# Mutational analysis of a minibinder against a YbjN domain-containing protein

The target is a bacterial YbjN domain-containing protein.

Target sequence: MELIRFAEQDADQVSWGRGEGYGTMTFKCKSDDYGIIPLFHITTNGQIKFQLNYLRQKCRKKEILRDYQLKLESNFMMDFGVSYYPSDIYHRMGEMFTIRTEVDKFVQTIKNIAHRLRQ

Starting binder sequence: NEDDPNDAGLPPEERERRREDRRHSRLIGELTEKLYALHREYLRALEEKGDAAAGAVEAEYQRKKKAVMAEYAKKFAQ

The predicted pose of the binder on its target:
């Protein structure tokens, strides 16, 4: 709920979809240089996916990708590698967001990355 | 040190919760700084050693990153 509310307030575009027995939402921002960029994707059954591979392929500003990846890794104890992140990897939000600090750090990360992409 | 004099008037459960939140935030900050430092070292090594050594440079970066992550996994579990 809170991440959907955040997306409705802060995303440039929100895309809605469906899977088998669940709904989906994708937070997107608009970049003059790169068009519409997805940053994260959540499901109504409590999963989240980070669109790091899209940035690796499309965004030439390597510092933006570095910051997104390293902040996710430090905030959530994850390892996304340097050359590949499989697009189908979902994480359980209930395991990731156990205290408010984790939610706040994620929201601030997304706001920072979106702001930089919009410039 | 996660103790804060401003908590003195709070119920014991709230004091403990705030102390744990500050500890968690500090550990995240430390890990972030360490991961950035490792990534800068990785980029410098790639530039200095060139394409022929890229696989070895990446392997060393991943090894160091895994070690730091394991260290902090233990600290978070405290």
């Amino acid at each position: 709920m809170e991440l959907i509310r955040f997306a409705e307030q802060d995303a440039d575009q929100v895309s809605w979809g469906r899977g088998e027995g669940y709904g989906t939402m994708t937070f997107k921002c608009k970049s003059d240089d790169y068009g519409i960029i997805p940053l994260f994707h959540i499901t109504t059954n409590g999963q989240i996916k980070f669109q790091l591979n899209y940035l690796r392929q499309k965004c030439r500003k390597k510092e933006i990708l570095r910051d997104y990846q390293l902040k996710l890794e430090s905030n959530f104890m994850m390892d996304f590698g340097v050359s590949y992140y499989p697009s189908d990897i979902y994480h359980r939000m209930g395991e990731m967001f156990t205290i408010r600090t984790e939610v706040d750090k994620f929201v601030q990360t997304i706001k920072n990355i979106a702001h930089r992409l919009r410039q | 040190n996660e103790d804060d004099p401003n908590d003195a008037g709070l119920p014991p459960e709230e004091r403990e919760r705030r102390r744990e939140d500050r500890r968690h935030s500090r550990l995240i900050g430390e890990l972030t700084e360490k991961l950035y430092a490792l990534h800068r070292e990785y980029l410098r090594a790639l530039e200095e050693k060139g394409d022929a050594a890229a696989g070895a440079v990446e392997a060393e970066y991943q090894r160091k990153k895994k070690a730091v992550m394991a260290e902090y996994a233990k600290k978070f579990a405290q």

Every structure and binding outcome here is a prediction drawn from a modeled interface, not a measurement.

## 1. K65R and F76Y

The starting binder serves as the first template. On its second helix, K65 forms salt bridges with target E73 and D79, and F76 rests against target M77. The complex with the K65R/F76Y mutant is predicted to be less tight than with the template. No reliable binding mode emerges. Arginine keeps the charge and tyrosine the ring, so altered shape or hydrogen bonding may be responsible.

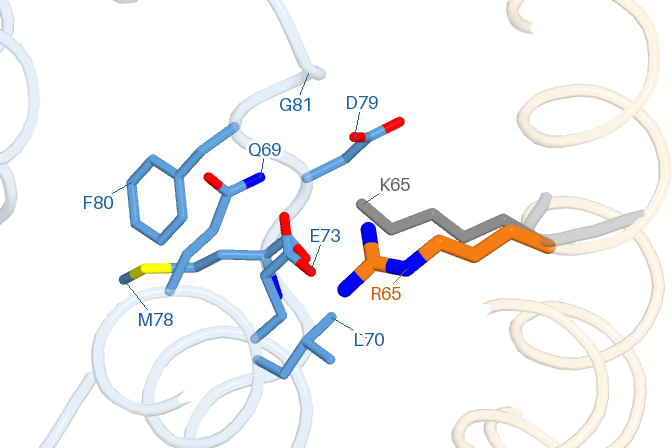
K65R overlaid on the template's pose near target E73 and D79, with the old side chain gray, the new one orange and target residues blue. Throughout, dashed lines are the polar contacts of just the one model drawn; the text follows the consensus of the predictions, so the two can differ.

## 2. I28N and M69V

Here I28N and M69V are examined, replacing binder residues that lie against target K105 and against target M77 and M78, respectively. Predicted binding is greatly diminished. The model cannot place this mutant with confidence. Asparagine may forfeit a nonpolar contact, while valine is shorter than methionine and less suited to a helix.

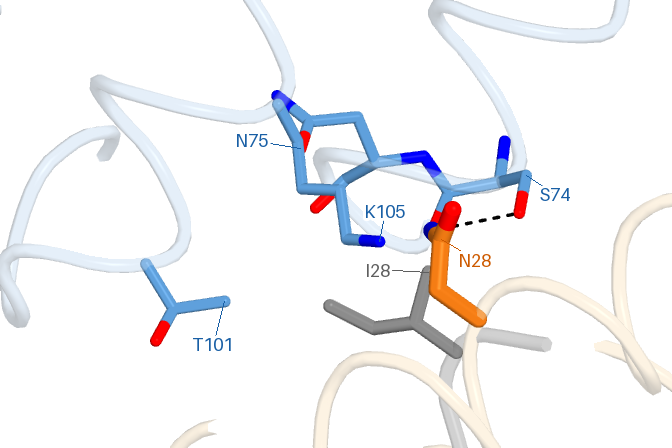
I28N beside target S74, N75, T101 and K105.

## 3. Y72D and F76L

Y72D and F76L remove two binder rings that both contact target M77. By the model's reckoning, this mutant is a far weaker binder than the template. Its placement is uncertain, but a charged aspartate and a smaller leucine plausibly make poorer partners for the nonpolar methionine.

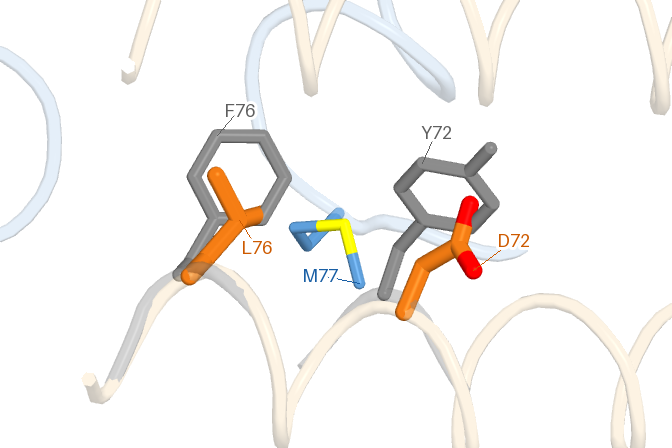
Y72D and F76L overlaid on the template's pose, next to target M77.

## 4. Q62R and M69Q

Binder Q62 only grazes target D79, G81 and V82, while binder M69 lies against target M77 and M78. Together, Q62R and M69Q raise predicted affinity sharply, and this mutant becomes the template.

R62 forms a salt bridge with target D79 and contacts G81. Binder Q69 stays against target M77 and hydrogen-bonds to the backbone of target E73 and M78, although binder Y72 loosens from M77. Glutamine probably suits this site because it offers a reach similar to methionine's, with an amide that can pair with exposed backbone. This comparison does not separate the two mutations.

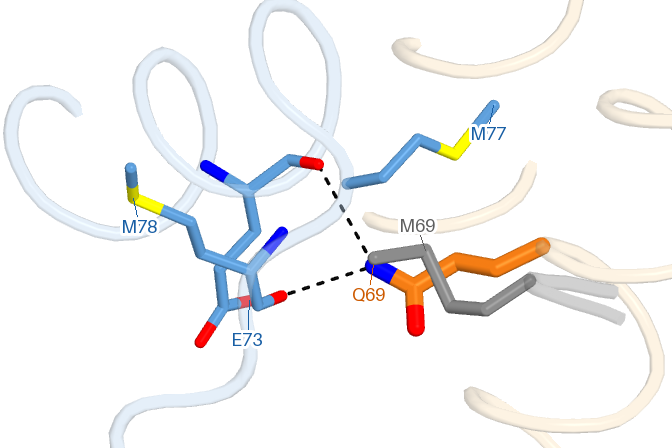
M69Q with target E73, M77 and M78.

## 5. Q69L and Y72D

Q69L replaces the binder amide bonded to the backbone of target E73 and M78, and Y72D replaces a ring that now only brushes target M77. The modeled complex is much less tight than the template's. No dependable pose is found. Leucine's side chain cannot make those hydrogen bonds, and aspartate again puts a charge near the methionine, so either could contribute.

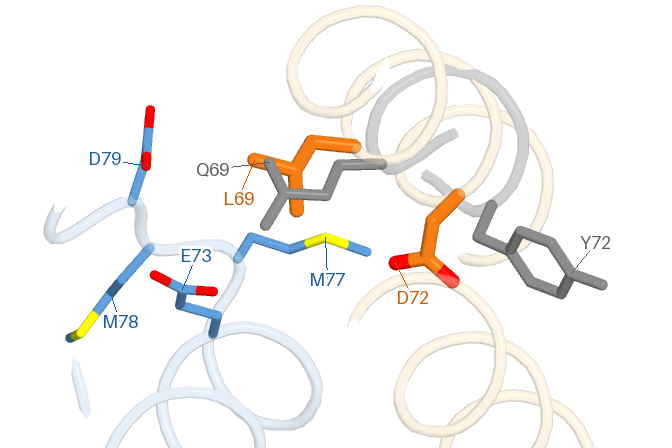
Q69L and Y72D overlaid on the template's pose, near target E73, M77 and M78.

## 6. L31Y and R62Q

This mutant combines L31Y with R62Q. Binder L31 sits against target S74 and M77, and binder R62 pairs with target D79 and touches G81. Binding is predicted to be strongly diminished. The new contacts cannot be assigned. Tyrosine may be too bulky for the leucine's place, though its effect is not separated here from the loss of arginine.

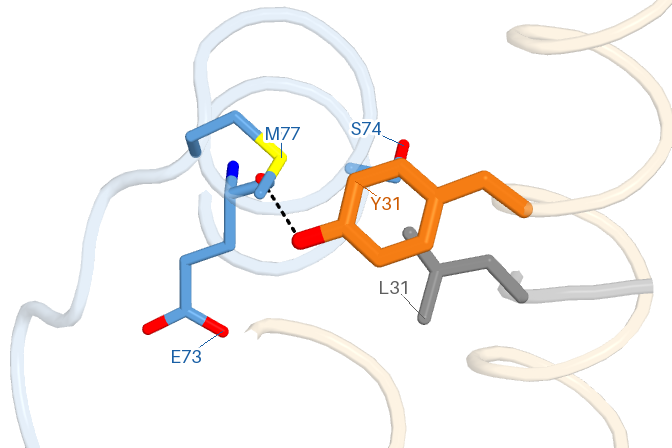
L31Y beside target E73, S74 and M77.

## 7. Y36H and A73M

Binder Y36 hydrogen-bonds to target D67 and lies across R66, D67 and L70, whereas binder A73 scarcely reaches target M77. The model rates the Y36H/A73M mutant a much weaker binder than the template. It settles on no clear arrangement. Histidine may be too polar a neighbor for target L70, or the added methionine may crowd target M77.

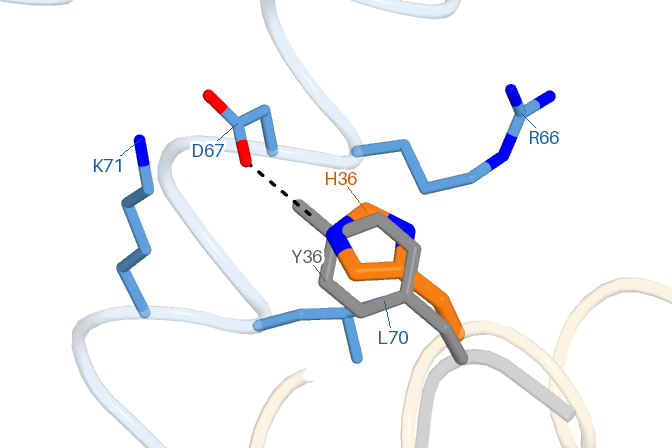
Y36H among target R66, D67, L70 and K71.

## 8. G29D and R62Q

Binder G29 has no consistent partner on the target, while binder R62 bridges to target D79. Introducing G29D and R62Q raises the computed affinity, and both mutations pass into the template.

D29 forms a salt bridge with target K105, which also gains a hydrogen bond from binder S25 and packing from binder I28. Binder D21 adds a backbone hydrogen bond with target T101. Q62 merely skims target G81 and V82, so the network around the lysine appears to outweigh the lost bridge. That R62Q is tolerated here also points to L31Y as the likelier liability in mutant 6.

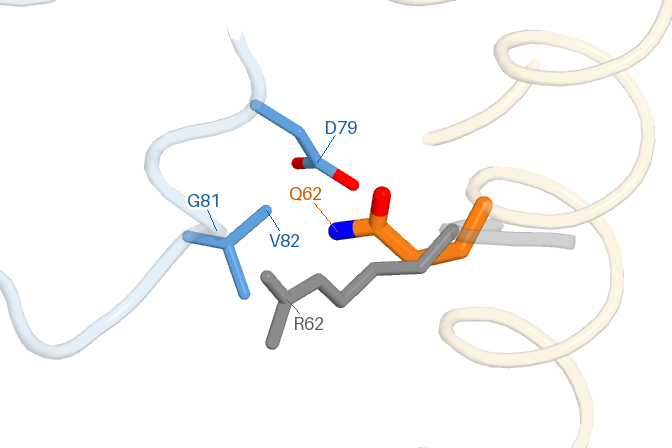
R62Q near target D79, G81 and V82.

## 9. H39D and Y72W

Binder H39 contacts target R66 and L70, and binder Y72 lightly touches target M77. The complex with the H39D/Y72W mutant is predicted to be about as tight as with the template, which is retained.

D39 forms a salt bridge with target R66 and still meets L70, while W72 remains marginal. The new bridge may be offset by losses elsewhere, including the hydrogen bond from binder Q69 to the backbone of target E73.

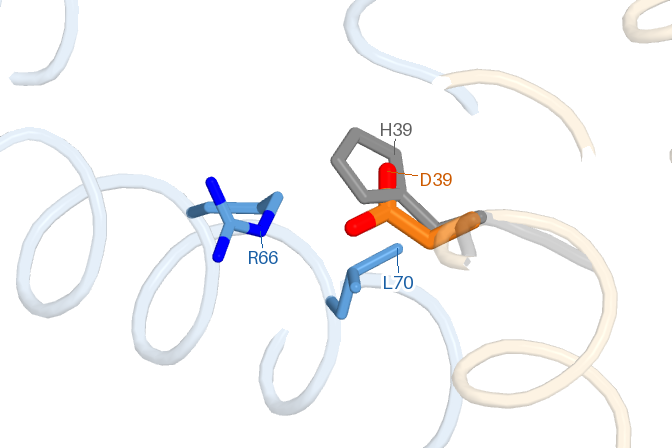
H39D with target R66 and L70.

## 10. S25Q and Y36W

Here S25Q and Y36W are examined. Binder S25 hydrogen-bonds to target K105, and binder Y36 bonds to target D67 and leans on L70. Modeled binding is severely diminished. The mutant has no trustworthy pose, but both replacements are larger and may not fit where the original side chains do.

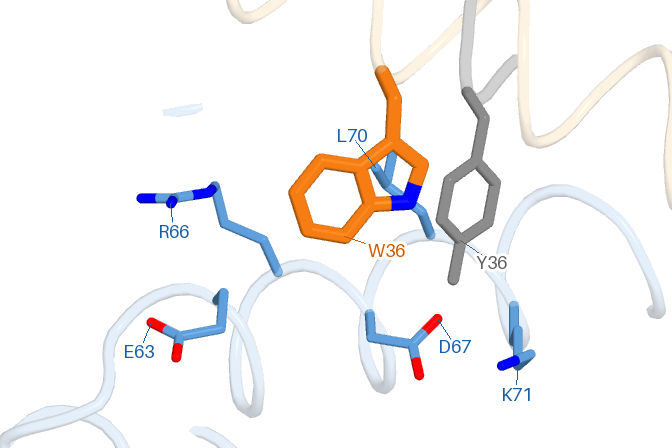
Y36W near target R66, D67, L70 and K71.

## 11. I28Y and Y72M

Binder I28 nestles against target N75 and K105, while binder Y72 sits at the fringe of target M77. By the model's estimate, the I28Y/Y72M mutant is a far weaker binder than the template.

Y28 touches target N75, T101 and E102 and hydrogen-bonds to E102, but leaves K105. M72 stays peripheral. The added contacts do not explain the drop, although lost packing against the lysine may matter.

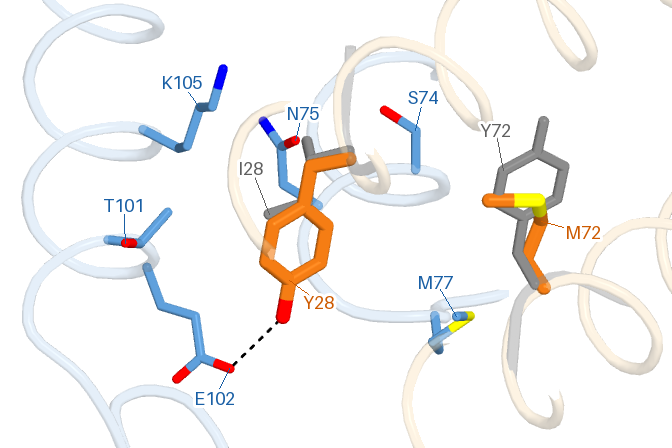
I28Y and Y72M with target N75, M77, T101, E102 and K105.

## 12. H24L and L35E

Binder H24 rests on target I99 and T101, and binder L35 on target E73 and S74. The H24L/L35E pair lowers predicted affinity steeply.

L24 keeps only the contact with target I99. E35 brings a negative charge close to target E73, whose backbone loses its hydrogen bond from binder Q69. Repulsion between the two carboxylates is a likely cause, though H24L may contribute.

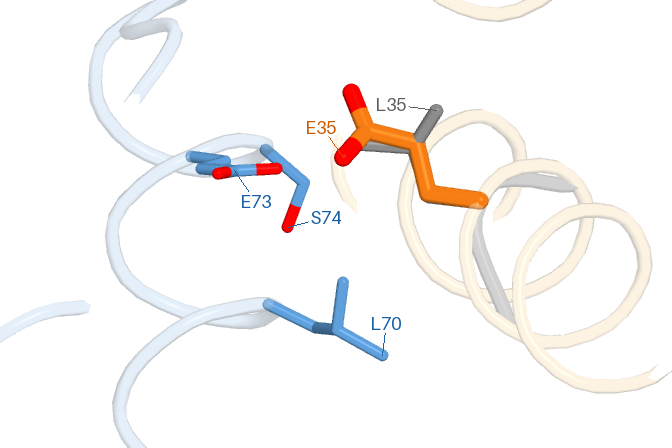
L35E beside target L70, E73 and S74.

## 13. I28W and Y61A

I28W enlarges the binder residue lying against target N75 and K105, and Y61A shortens the one against target V82. The resulting complex is expected to be far less tight than the template's.

W28 contacts target S74, N75 and K105, while A61 hardly reaches V82. Target E73 loses packing from binder K65 and its backbone bond from binder Q69. The large indole may shift the binder's seating, or the missing tyrosine may leave the second helix less supported.

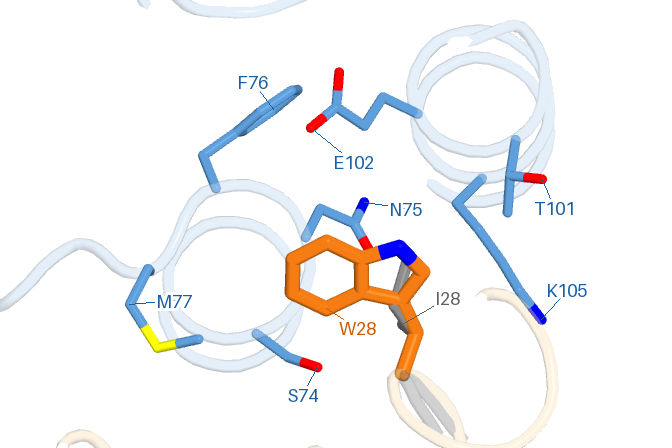
I28W among target S74, N75, T101 and K105.

## 14. Y61W and K65R

This mutant carries Y61W and K65R. Binder Y61 meets target V82, and binder K65 lies along target E73 while bridging both E73 and D79. Computed binding is greatly diminished.

W61 finds no stable contact, and R65 pairs only with target D79. Together with mutant 1, this suggests that lysine fits between the two acids better than arginine, although neither mutant tests K65R alone.

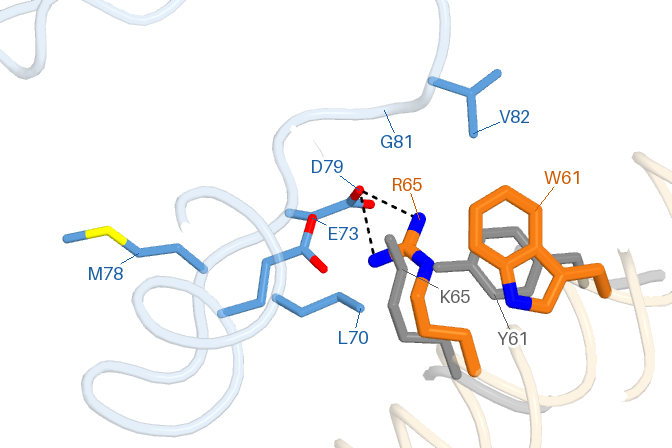
K65R and Y61W near target E73, D79 and V82.

## 15. L31R and K65I

Binder L31 adjoins target S74 and M77, and binder K65 pairs with target E73 and D79. The model judges the L31R/K65I mutant a much weaker binder than the template. Its bound geometry is unresolved. Placing a charge at a packing position and removing the charge that faces two acids are both plausible costs.

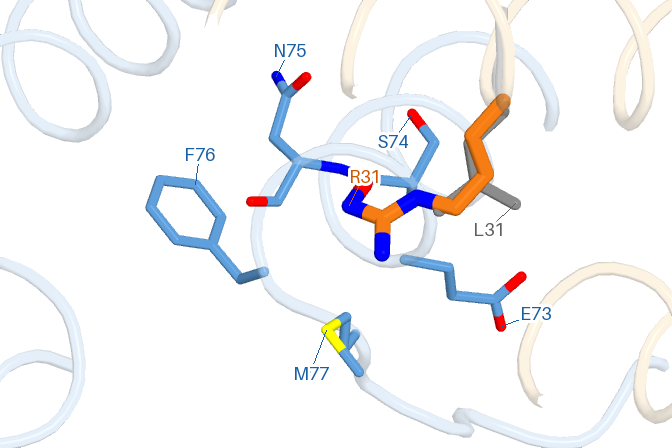
L31R beside target E73, S74 and M77.

## 16. T32H and Y42L

Binder T32 hydrogen-bonds to target S74, and binder Y42 contacts target V82. T32H and Y42L leave predicted affinity essentially unchanged, and neither is carried forward.

H32 lies against target L70, K71 and S74, and L42 still reaches target V82. Broader packing may compensate for the loss of the threonine's hydrogen bond and of the one between binder Y36 and target D67.

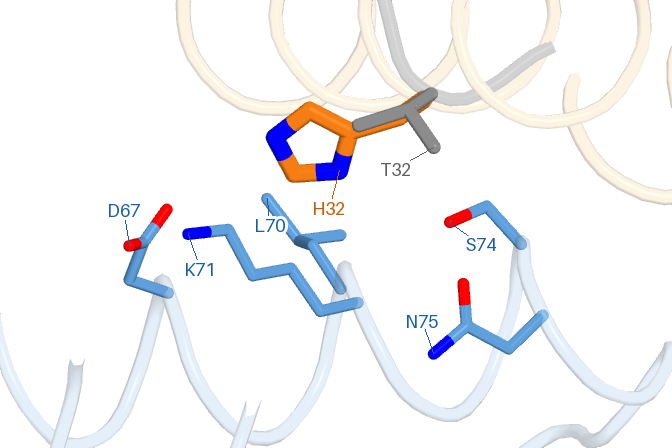
T32H with target L70, K71 and S74.

## 17. Y36I and R40D

Binder Y36 hydrogen-bonds to target D67 and covers D67 and L70, while binder R40 makes no lasting contact. The complex with the Y36I/R40D mutant is predicted to be tighter than with the template, and both mutations are kept.

D40 forms a salt bridge with target R66, whereas I36 only brushes target R66, D67 and L70. Binder L35 moves from target E73 and S74 to L70, and binder I28 and T32 gain contacts with S74. The charge reversal plausibly turns repulsion from R66 into attraction, and a compact, nonpolar isoleucine may permit this seating. Neither mutation is tested alone.

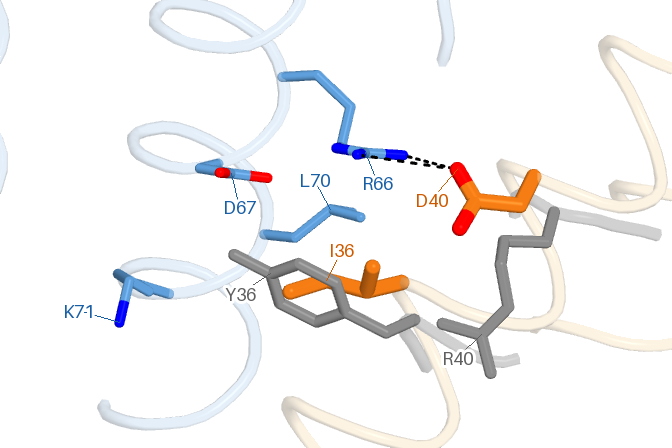
Y36I and R40D near target R66, D67, L70 and K71.

## The best design and what the target favors

Mutant 17 is the best design overall, with far stronger predicted binding than the start and a confidently modeled interface. It carries G29D, Y36I, R40D and M69Q, with position 62 back at its original glutamine.

Final sequence: NEDDPNDAGLPPEERERRREDRRHSRLIDELTEKLIALHDEYLRALEEKGDAAAGAVEAEYQRKKKAVQAEYAKKFAQ

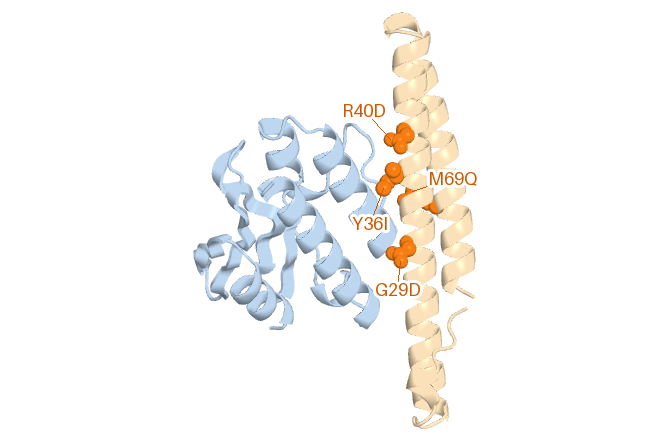
The whole final complex, with the target pale blue, the binder pale orange and side chains that differ from the start as orange spheres.

The predictions favor a binder that matches the target's charges around a closely fitted center. On the first helix, this means aspartate at 29 facing target K105, supported by S25, and aspartate at 40 facing target R66, supported by H39. On the second, it means lysine at 65 between target E73 and D79, and glutamine at 69 bonding to the backbone of target M78.

For packing, the models favor medium-sized aliphatic residues at binder positions 28, 31 and 35, along target L70, S74 and N75, with binder T32 hydrogen-bonding to S74. Binder H24 rests on target I99 and T101, and binder F76 on target M77. Binder positions 32, 39, 42 and 62 appear to allow some variation.

Predicted binding falls in mutants with asparagine or large rings at binder position 28, tyrosine or arginine at 31, acids at 35 or 72, histidine or tryptophan at 36, valine or leucine at 69, or replacements of Y61 or K65. Because every mutant changes two residues, these are inferred preferences, best supported where different pairings agree.